Antibody Fv design against a BON domain-containing protein

The binder covered a surface of helix, strands and loops on a BON domain-containing protein from a Gammaproteobacteria bacterium, where basic side chains lay among hydrophobic patches. All structures were modelled, and changes in binding were judged by a computed score rather than by experiment.

Target sequence: MVGSEGRTIGEYTDDRGIHTIVKVRLIKEASILARRINVDVHKGVVTLYGRVRSESERRRAKELVVTVKGVTTVEDRLLVRP

Starting Fv: VH: EVKLHQSGAELVNPGASVKISCKAPGYILLIHPVEWVKQRPGHGLEWIGEILALIDDTNYNEKFKDKATFTADTSSNTAYMQLSSLTSDDSAVYYCAKDMSGYWGQGTTVTVSS VL: DIELTQSPSSMYASLGERVTITCKASQDIYGFVNWFQQKPGKSPKTLIYHTDRLQDGVPSRFSGSGSGQDYSLIISSLEFEDMGIYYCLQTFELPLTFGGGTKLELK

Predicted structure:
Amino acid sequence: MVGSEGRTIGEYTDDRGIHTIVKVRLIKEASILARRINVDVHKGVVTLYGRVRSESERRRAKELVVTVKGVTTVEDRLLVRP
Amino acid sequence: EVKLHQSGAELVNPGASVKISCKAPGYILLIHPVEWVKQRPGHGLEWIGEILALIDDTNYNEKFKDKATFTADTSSNTAYMQLSSLTSDDSAVYYCAKDMSGYWGQGTTVTVSS
Amino acid sequence: DIELTQSPSSMYASLGERVTITCKASQDIYGFVNWFQQKPGKSPKTLIYHTDRLQDGVPSRFSGSGSGQDYSLIISSLEFEDMGIYYCLQTFELPLTFGGGTKLELK
Repeated sequence: MVGSEGRTIGEYTDDRGIHTIVKVRLIKEASILARRINVDVHKGVVTLYGRVRSESERRRAKELVVTVKGVTTVEDRLLVRP
Repeated sequence: EVKLHQSGAELVNPGASVKISCKAPGYILLIHPVEWVKQRPGHGLEWIGEILALIDDTNYNEKFKDKATFTADTSSNTAYMQLSSLTSDDSAVYYCAKDMSGYWGQGTTVTVSS
Repeated sequence: DIELTQSPSSMYASLGERVTITCKASQDIYGFVNWFQQKPGKSPKTLIYHTDRLQDGVPSRFSGSGSGQDYSLIISSLEFEDMGIYYCLQTFELPLTFGGGTKLELK
């Protein structure tokens, strides 16, 4: 396990840690109404599913997730529905 | 697998209030939406609403907006539902659940004496 | 509110039988369907979320399918432990709404 207090590297290297950071970032992002975005993490692959209001929200959600250490791929199953 | 733990059964008089707690030892519950569900004997499941404590947001089913109040205590990682002005129609089992794709609590039976 | 109609409301089936339970929504719900099992005296347990994603720890004999307004839960080979009530839930719009349930009993 690679660990540091900075970006919580230990949490980034396992799926549970990745899931927690992704959920927190999505929920706190002011430009996303994220209450209905669900997150699965499996071996560094993050799947997003749920409803967003615009393509910009969809793009922003994916941008936030790719910055999380340990994420290898983002699978986008989001629905854009205003 | 870690389950949600709810407070114990309640036997109460009509007109009273009860407060049901919901927590998950071993992980942070309140970063997820916490859903509340009612099940009456012989009836199905009804969604009461949800609390998103991390962003101080709540959503209530209109049917329950004058019955239920959601709160949370982030220091104890505990969500609460208060039911007010109880009648016999409020006698039910009440569940909490993590985001409806996750785990459920064991249920809290509320019995309103007639 | 989006209504979910489950069919059948109850059924008998034999061990090893393939069981299909359906859930019809009053409008398109775009795959935002979860399935739950509730055994007698127990809380609900999540089986499937978002149409066809199997929850951890759920046996592979359970599967889900569907699109639009029409969704199904399938048990490929019924086991004794599968007796109970099954519910669908739509998570597309608030308020979240459940189907009326399907009681599954062994012959």

H: and L: mark the binder's heavy and light chains, each numbered sequentially, and unprefixed residues belong to the target. The starting design, the first lead, set its heavy chain against helical residues from T20 to R35, and its light chain against strand residues D40, T47 and Y49 and loops bearing G50, R51, R77, L79 and R81.

The first variant, H:E50->P and H:L52->V in CDR-H2 with L:F32->I in CDR-L1, was a far poorer predicted binder. The glutamate had paired with R36, the leucine had rested on R35, and the ring had covered G50 and L79. Removing charge and bulk together left no reliable placement, so new contacts were unknown.

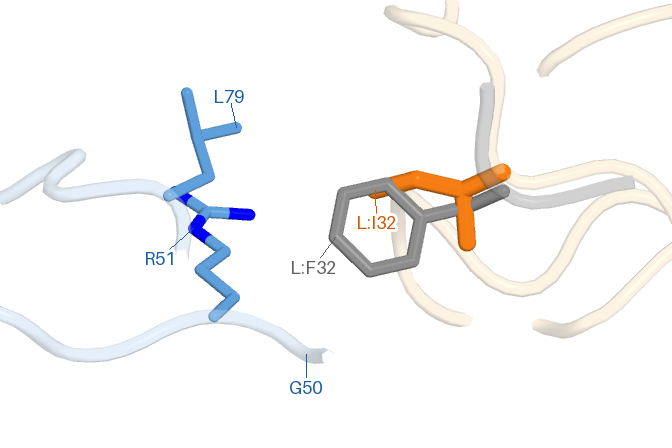
L:F32->I near G50, R51 and L79, overlaid on the earlier pose, with the old side chain gray, the new one orange and target residues blue. These views use one predicted model apiece and draw its polar contacts as dashes; the description keeps to bonds found in a majority of the models.

H:I31->Y and H:H32->K in CDR-H1, with H:N59->D in CDR-H2, were inferior by the score. H:I31 had fitted against T20 and V24, H:H32 against K23, and H:N59 had grazed R35. The pose became uncertain; crowding by tyrosine or repulsion between lysine and K23 may have contributed.

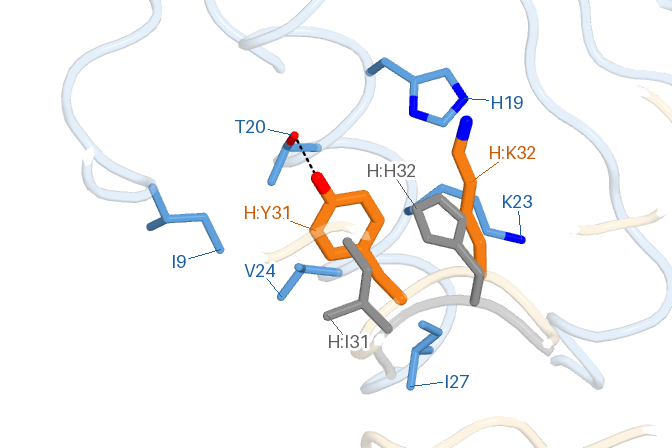
H:I31->Y and H:H32->K near T20, K23 and V24.

Swapping H:I55->L in CDR-H2 and L:D52->H in CDR-L2 left the score about level. Leucine kept the hydrophobic contact with I27, while histidine gave up the salt bridge to R77. The pose shifted and H:E35 paired with R35, perhaps compensating. The lead stayed unchanged.

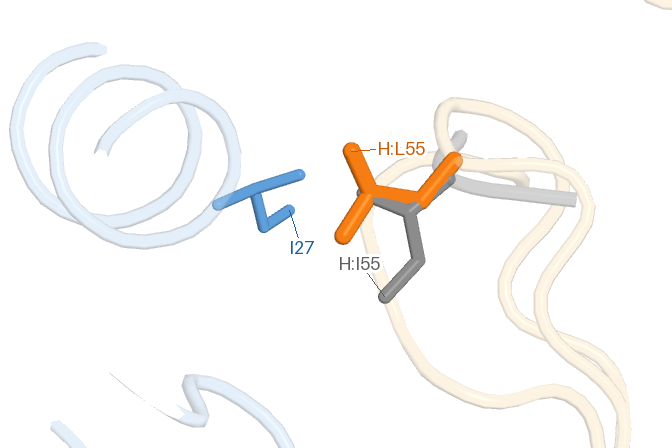
H:I55->L beside I27.

H:D99->L in CDR-H3 with L:L94->M in CDR-L3 was neither a better nor a poorer predicted binder, and was not kept. Neither side chain at H:99 engaged the target consistently, and methionine only brushed R35 and R36, as leucine had.

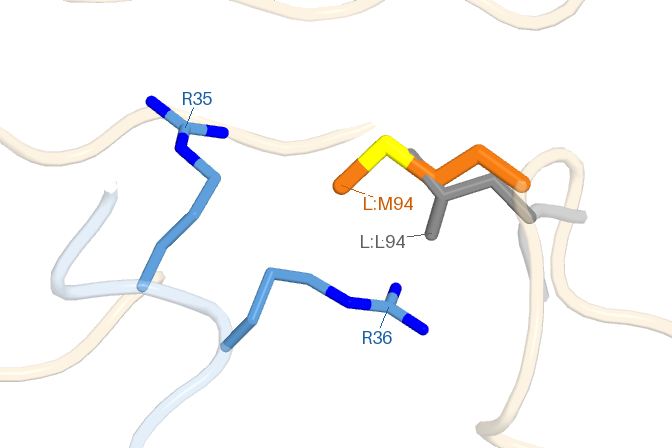
L:L94->M near R35 and R36.

With H:E50->W and the framework swap L:Y49->K, the variant was far inferior by the score. It removed the acid facing R36 and a tyrosine that had hydrogen-bonded to D40 and lain against the target's Y49. Lysine might in principle have paired with D40, but no dependable complex emerged.

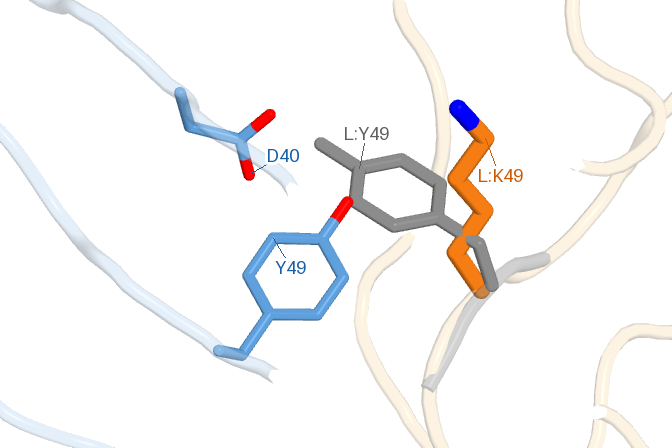
L:Y49->K near the target's D40 and Y49, overlaid on the earlier pose.

H:I31->Y, H:L52->F and, in CDR-L3, L:F92->V made a poorer predicted binder. Rings replaced the aliphatic side chains at T20, V24 and R35, while the ring against R51 and L79 was removed. The placement was too uncertain to show which change in shape mattered.

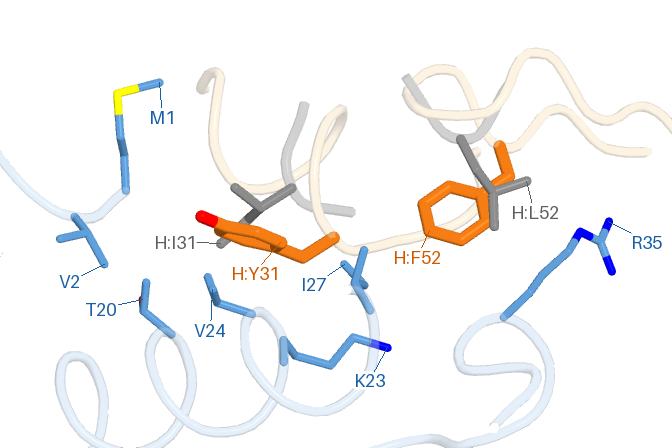
H:I31->Y and H:L52->F near T20, V24, I27 and R35.

H:P33->N in CDR-H1 with H:M100->G in CDR-H3 gave a far better predicted binder. Proline had only skimmed R35; asparagine lay against it and hydrogen-bonded to its backbone, which proline's side chain cannot do. Glycine sat lightly near N38 and Y49, where methionine had made no lasting contact, and L:H50 gained a hydrogen bond to R77. The backbone bond was a plausible cause, though neither swap was tried alone. This became the current lead.

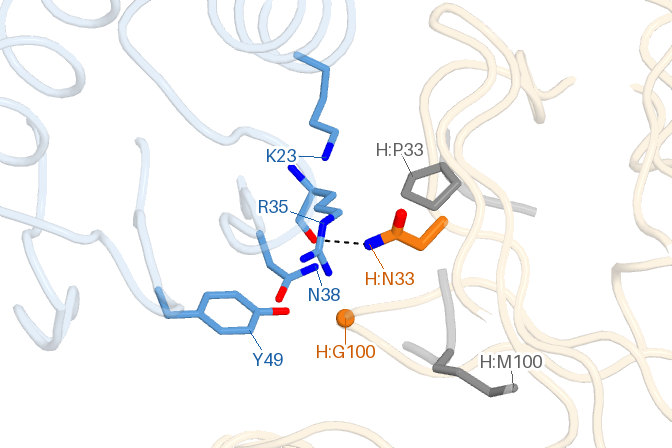
H:P33->N and H:M100->G near R35, N38 and Y49.

The combination of H:N33->S, H:L54->I in CDR-H2 and H:D99->T was inferior by the score. Serine, probably too short, lost the bond to the R35 backbone. Isoleucine still met I27, but H:L52 and H:I55 slipped off it. Threonine remained peripheral, near N38.

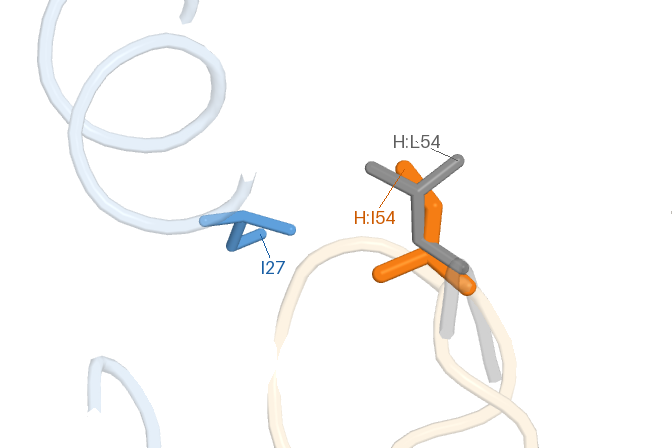
H:L54->I beside I27.

A poorer predicted binder came from H:N33->H, H:D57->L in CDR-H2 and L:R53->A in CDR-L2. Histidine leaned on R36 instead of bonding to the R35 backbone. Leucine touched R35 without the aspartate's salt bridge, and alanine lost the arginine's bridge to D40 and contact with T47. New salt bridges from H:E35 and H:E50 to R36 apparently did not make up for this.

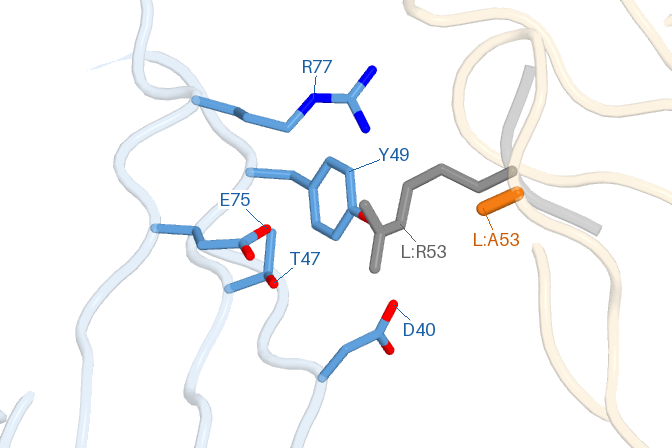
L:R53->A near D40, T47, Y49 and R77.

H:S101->T in CDR-H3 with L:F32->L was far inferior by the score. Serine and threonine were both marginal to the interface. The phenylalanine, however, had spanned G50, R51 and L79, whereas leucine scarcely reached G50. A flat ring probably suited the shallow surface at this glycine.

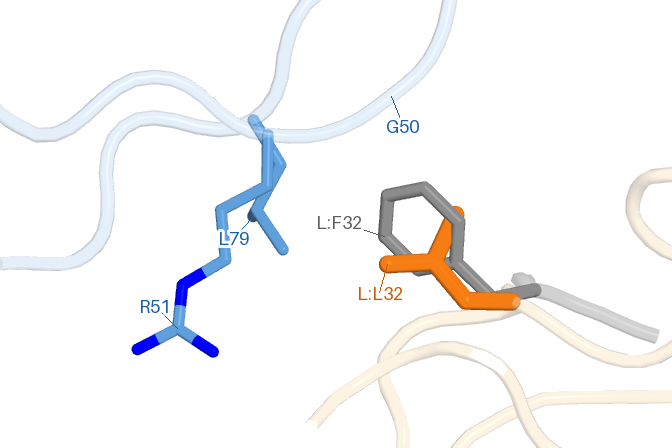
L:F32->L near G50, R51 and L79.

Two CDR-L2 swaps, L:H50->T and L:R53->T, produced a poorer predicted binder. Histidine had lain against Y49 and hydrogen-bonded to R77, and arginine had reached D40. The short threonines made only glancing contacts. Removing the positive charge near R77 seemingly did not repay those losses.

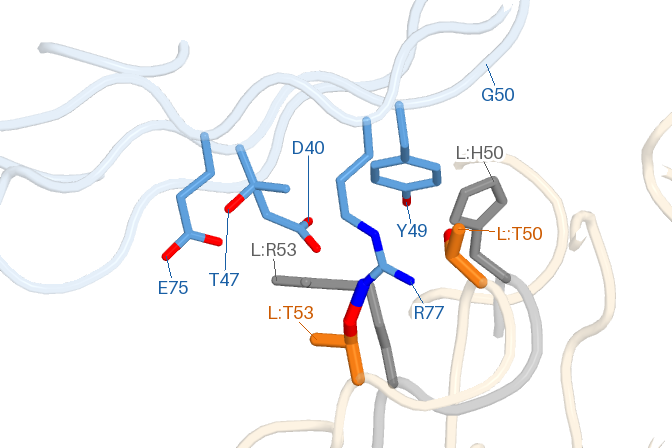
L:H50->T and L:R53->T near D40, T47, Y49 and R77.

By the score, H:D99->H with L:Y30->V in CDR-L1 was far inferior. Histidine, like aspartate, only grazed N38. Valine kept L79 but lost the tyrosine's packing and hydrogen bond with R81. L:F32 also left L79 and L:H50 lost a hydrogen bond to R77, suggesting wider loosening of the light chain.

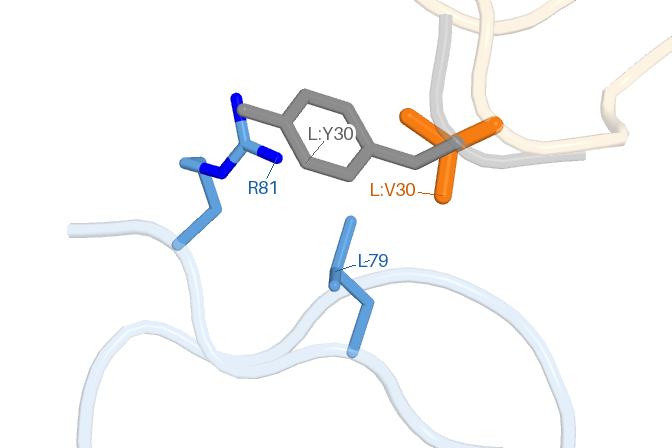
L:Y30->V near L79 and R81.

L:Y49->P with L:R53->N was a poorer predicted binder. Proline made no sustained contact, and asparagine merely brushed Y49 and R77. Both original side chains had bonded to D40, so leaving that carboxylate without them was a likely cost.

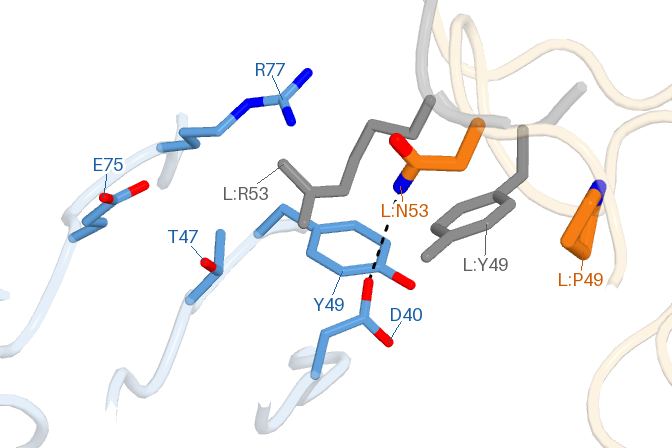
L:Y49->P and L:R53->N near D40, T47, Y49 and R77.

H:H32->D, H:D99->G and L:F92->L together were superior by the score. Aspartate formed a salt bridge with K23, which histidine had only skirted, and glycine stayed peripheral. Leucine gave up packing against R51 and L79 but kept R81 and the backbone hydrogen bonds to R36 and R51, which need no ring. L:E93 paired with R81 as L:Y30 let go of it. The new charge pairs may explain the gain, and all three swaps entered the current lead.

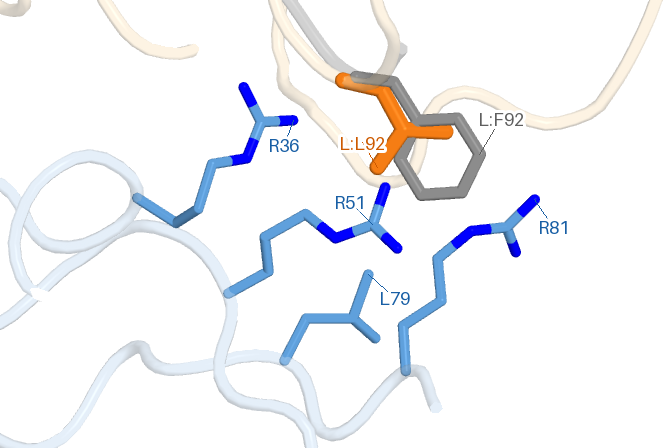
L:F92->L near R36, R51, L79 and R81.

H:Y27->P in CDR-H1, L:Y49->G and L:L92->E yielded a far poorer predicted binder. The tyrosines' contacts vanished, the heavy chain's with H19 and the light chain's with D40 and Y49. Glutamate did form salt bridges with R36 and R51, but the pose moved, and H:N33, H:L52 and H:D57 lost their holds on R35.

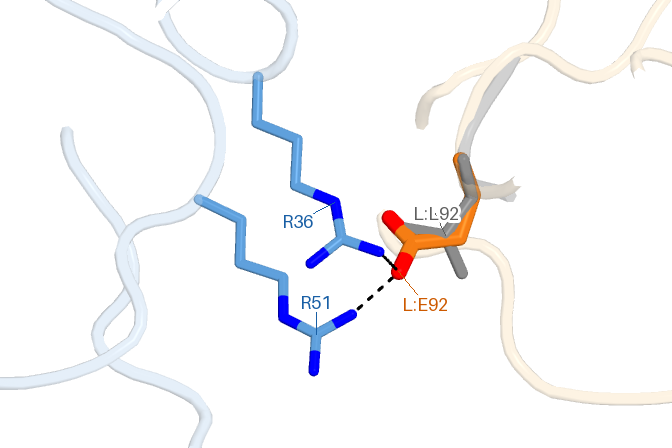
L:L92->E near R36 and R51, with the old binder overlaid on the new pose.

Pairing L:F32->W with L:Y49->G proved far inferior by the score. Tryptophan covered R36, G50 and R51 but no longer L79, while glycine again offered nothing to D40 or Y49. H:L52 also left R35. The missing tyrosine could have accounted for the drop, so the larger ring's own effect remained unclear.

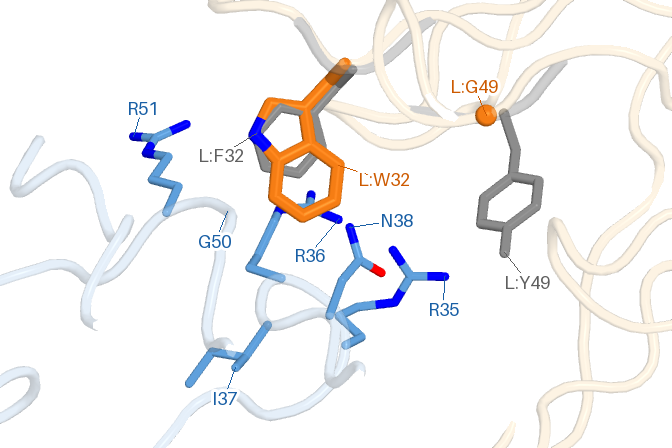
L:F32->W and L:Y49->G near R36, N38, G50 and R51.

H:S101->N with L:L94->N was a better predicted binder and became the current lead. H:N101 lay loosely near D40 and Y49, where serine had grazed Y49, and neither residue at L:94 held the target. These contacts did not explain the gain, although CDR-H2 added packing, H:E50 and H:N59 against R35 and H:L52 against A34.

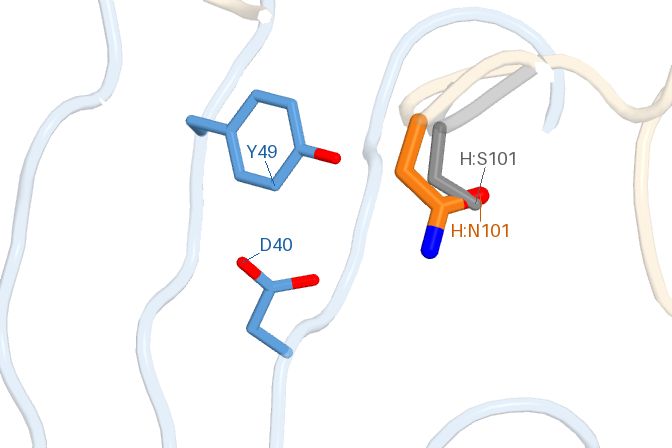
H:S101->N near D40 and Y49.

H:L52->Y, L:R53->D and, in CDR-L3, L:T91->D were far inferior by the score. Leucine had nestled among I27, A34 and R35, arginine had paired with D40, and threonine had just reached R51. No trustworthy pose resulted. Tyrosine may have been too bulky, and aspartate at L:53 may have repelled D40.

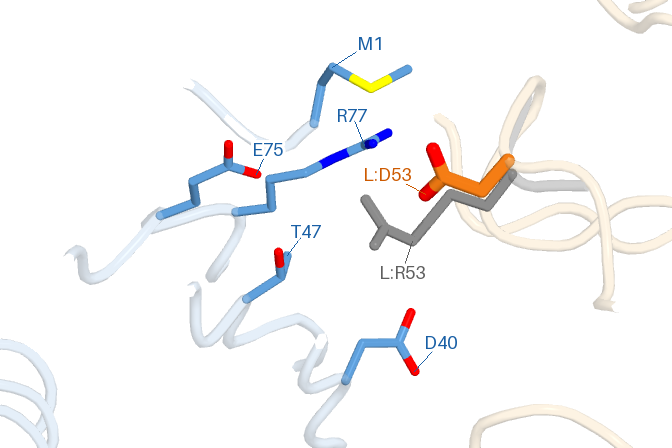
L:R53->D near D40, T47, E75 and R77, overlaid on the earlier pose.

The best design carried H:H32->D, H:P33->N, H:D99->G, H:M100->G, H:S101->N, L:F92->L and L:L94->N. It was a far better predicted binder than the start, with a confidently modelled interface.

Final Fv: VH: EVKLHQSGAELVNPGASVKISCKAPGYILLIDNVEWVKQRPGHGLEWIGEILALIDDTNYNEKFKDKATFTADTSSNTAYMQLSSLTSDDSAVYYCAKGGNGYWGQGTTVTVSS VL: DIELTQSPSSMYASLGERVTITCKASQDIYGFVNWFQQKPGKSPKTLIYHTDRLQDGVPSRFSGSGSGQDYSLIISSLEFEDMGIYYCLQTLENPLTFGGGTKLELK

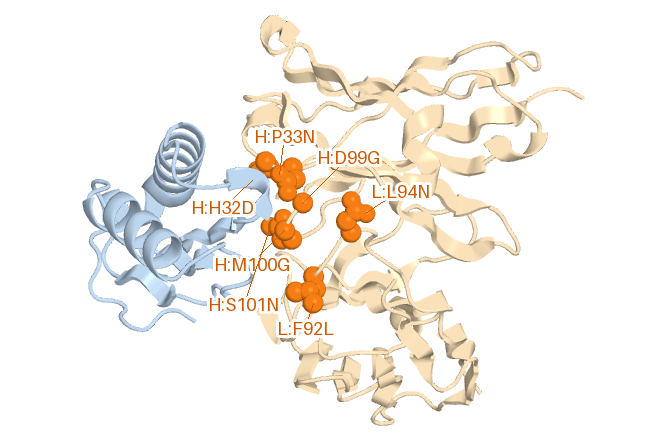
The final complex, with the target pale blue, the binder pale orange and side chains that differ from the start as orange spheres.

Because swaps always came in groups, each position's preference remained an inference. On the helical side, the predictions favored surrounding R35, with asparagine at H:33 for its backbone and acids at H:50 and H:57 for its charge. They also favored aspartate at H:32 opposite K23, and aliphatic side chains at H:31 against T20 and at H:52, H:54 and H:55 around I27. CDR-H3 made little contact, and the best design had glycines at H:99 and H:100.

On the strands and loops, the predictions favored tyrosine at L:49 and arginine at L:53 for D40, histidine at L:50 against Y49, and phenylalanine at L:32 and tyrosine at L:30 over the patch around G50 and L79. Leucine at L:92 and glutamate at L:93 suited R81, while the salt bridge from L:D52 to R77 appeared dispensable. The predictions argued against rings at H:31 or H:52, aliphatic replacements for L:F32, removing either partner of D40, and gaining salt bridges elsewhere at the expense of the grip on R35.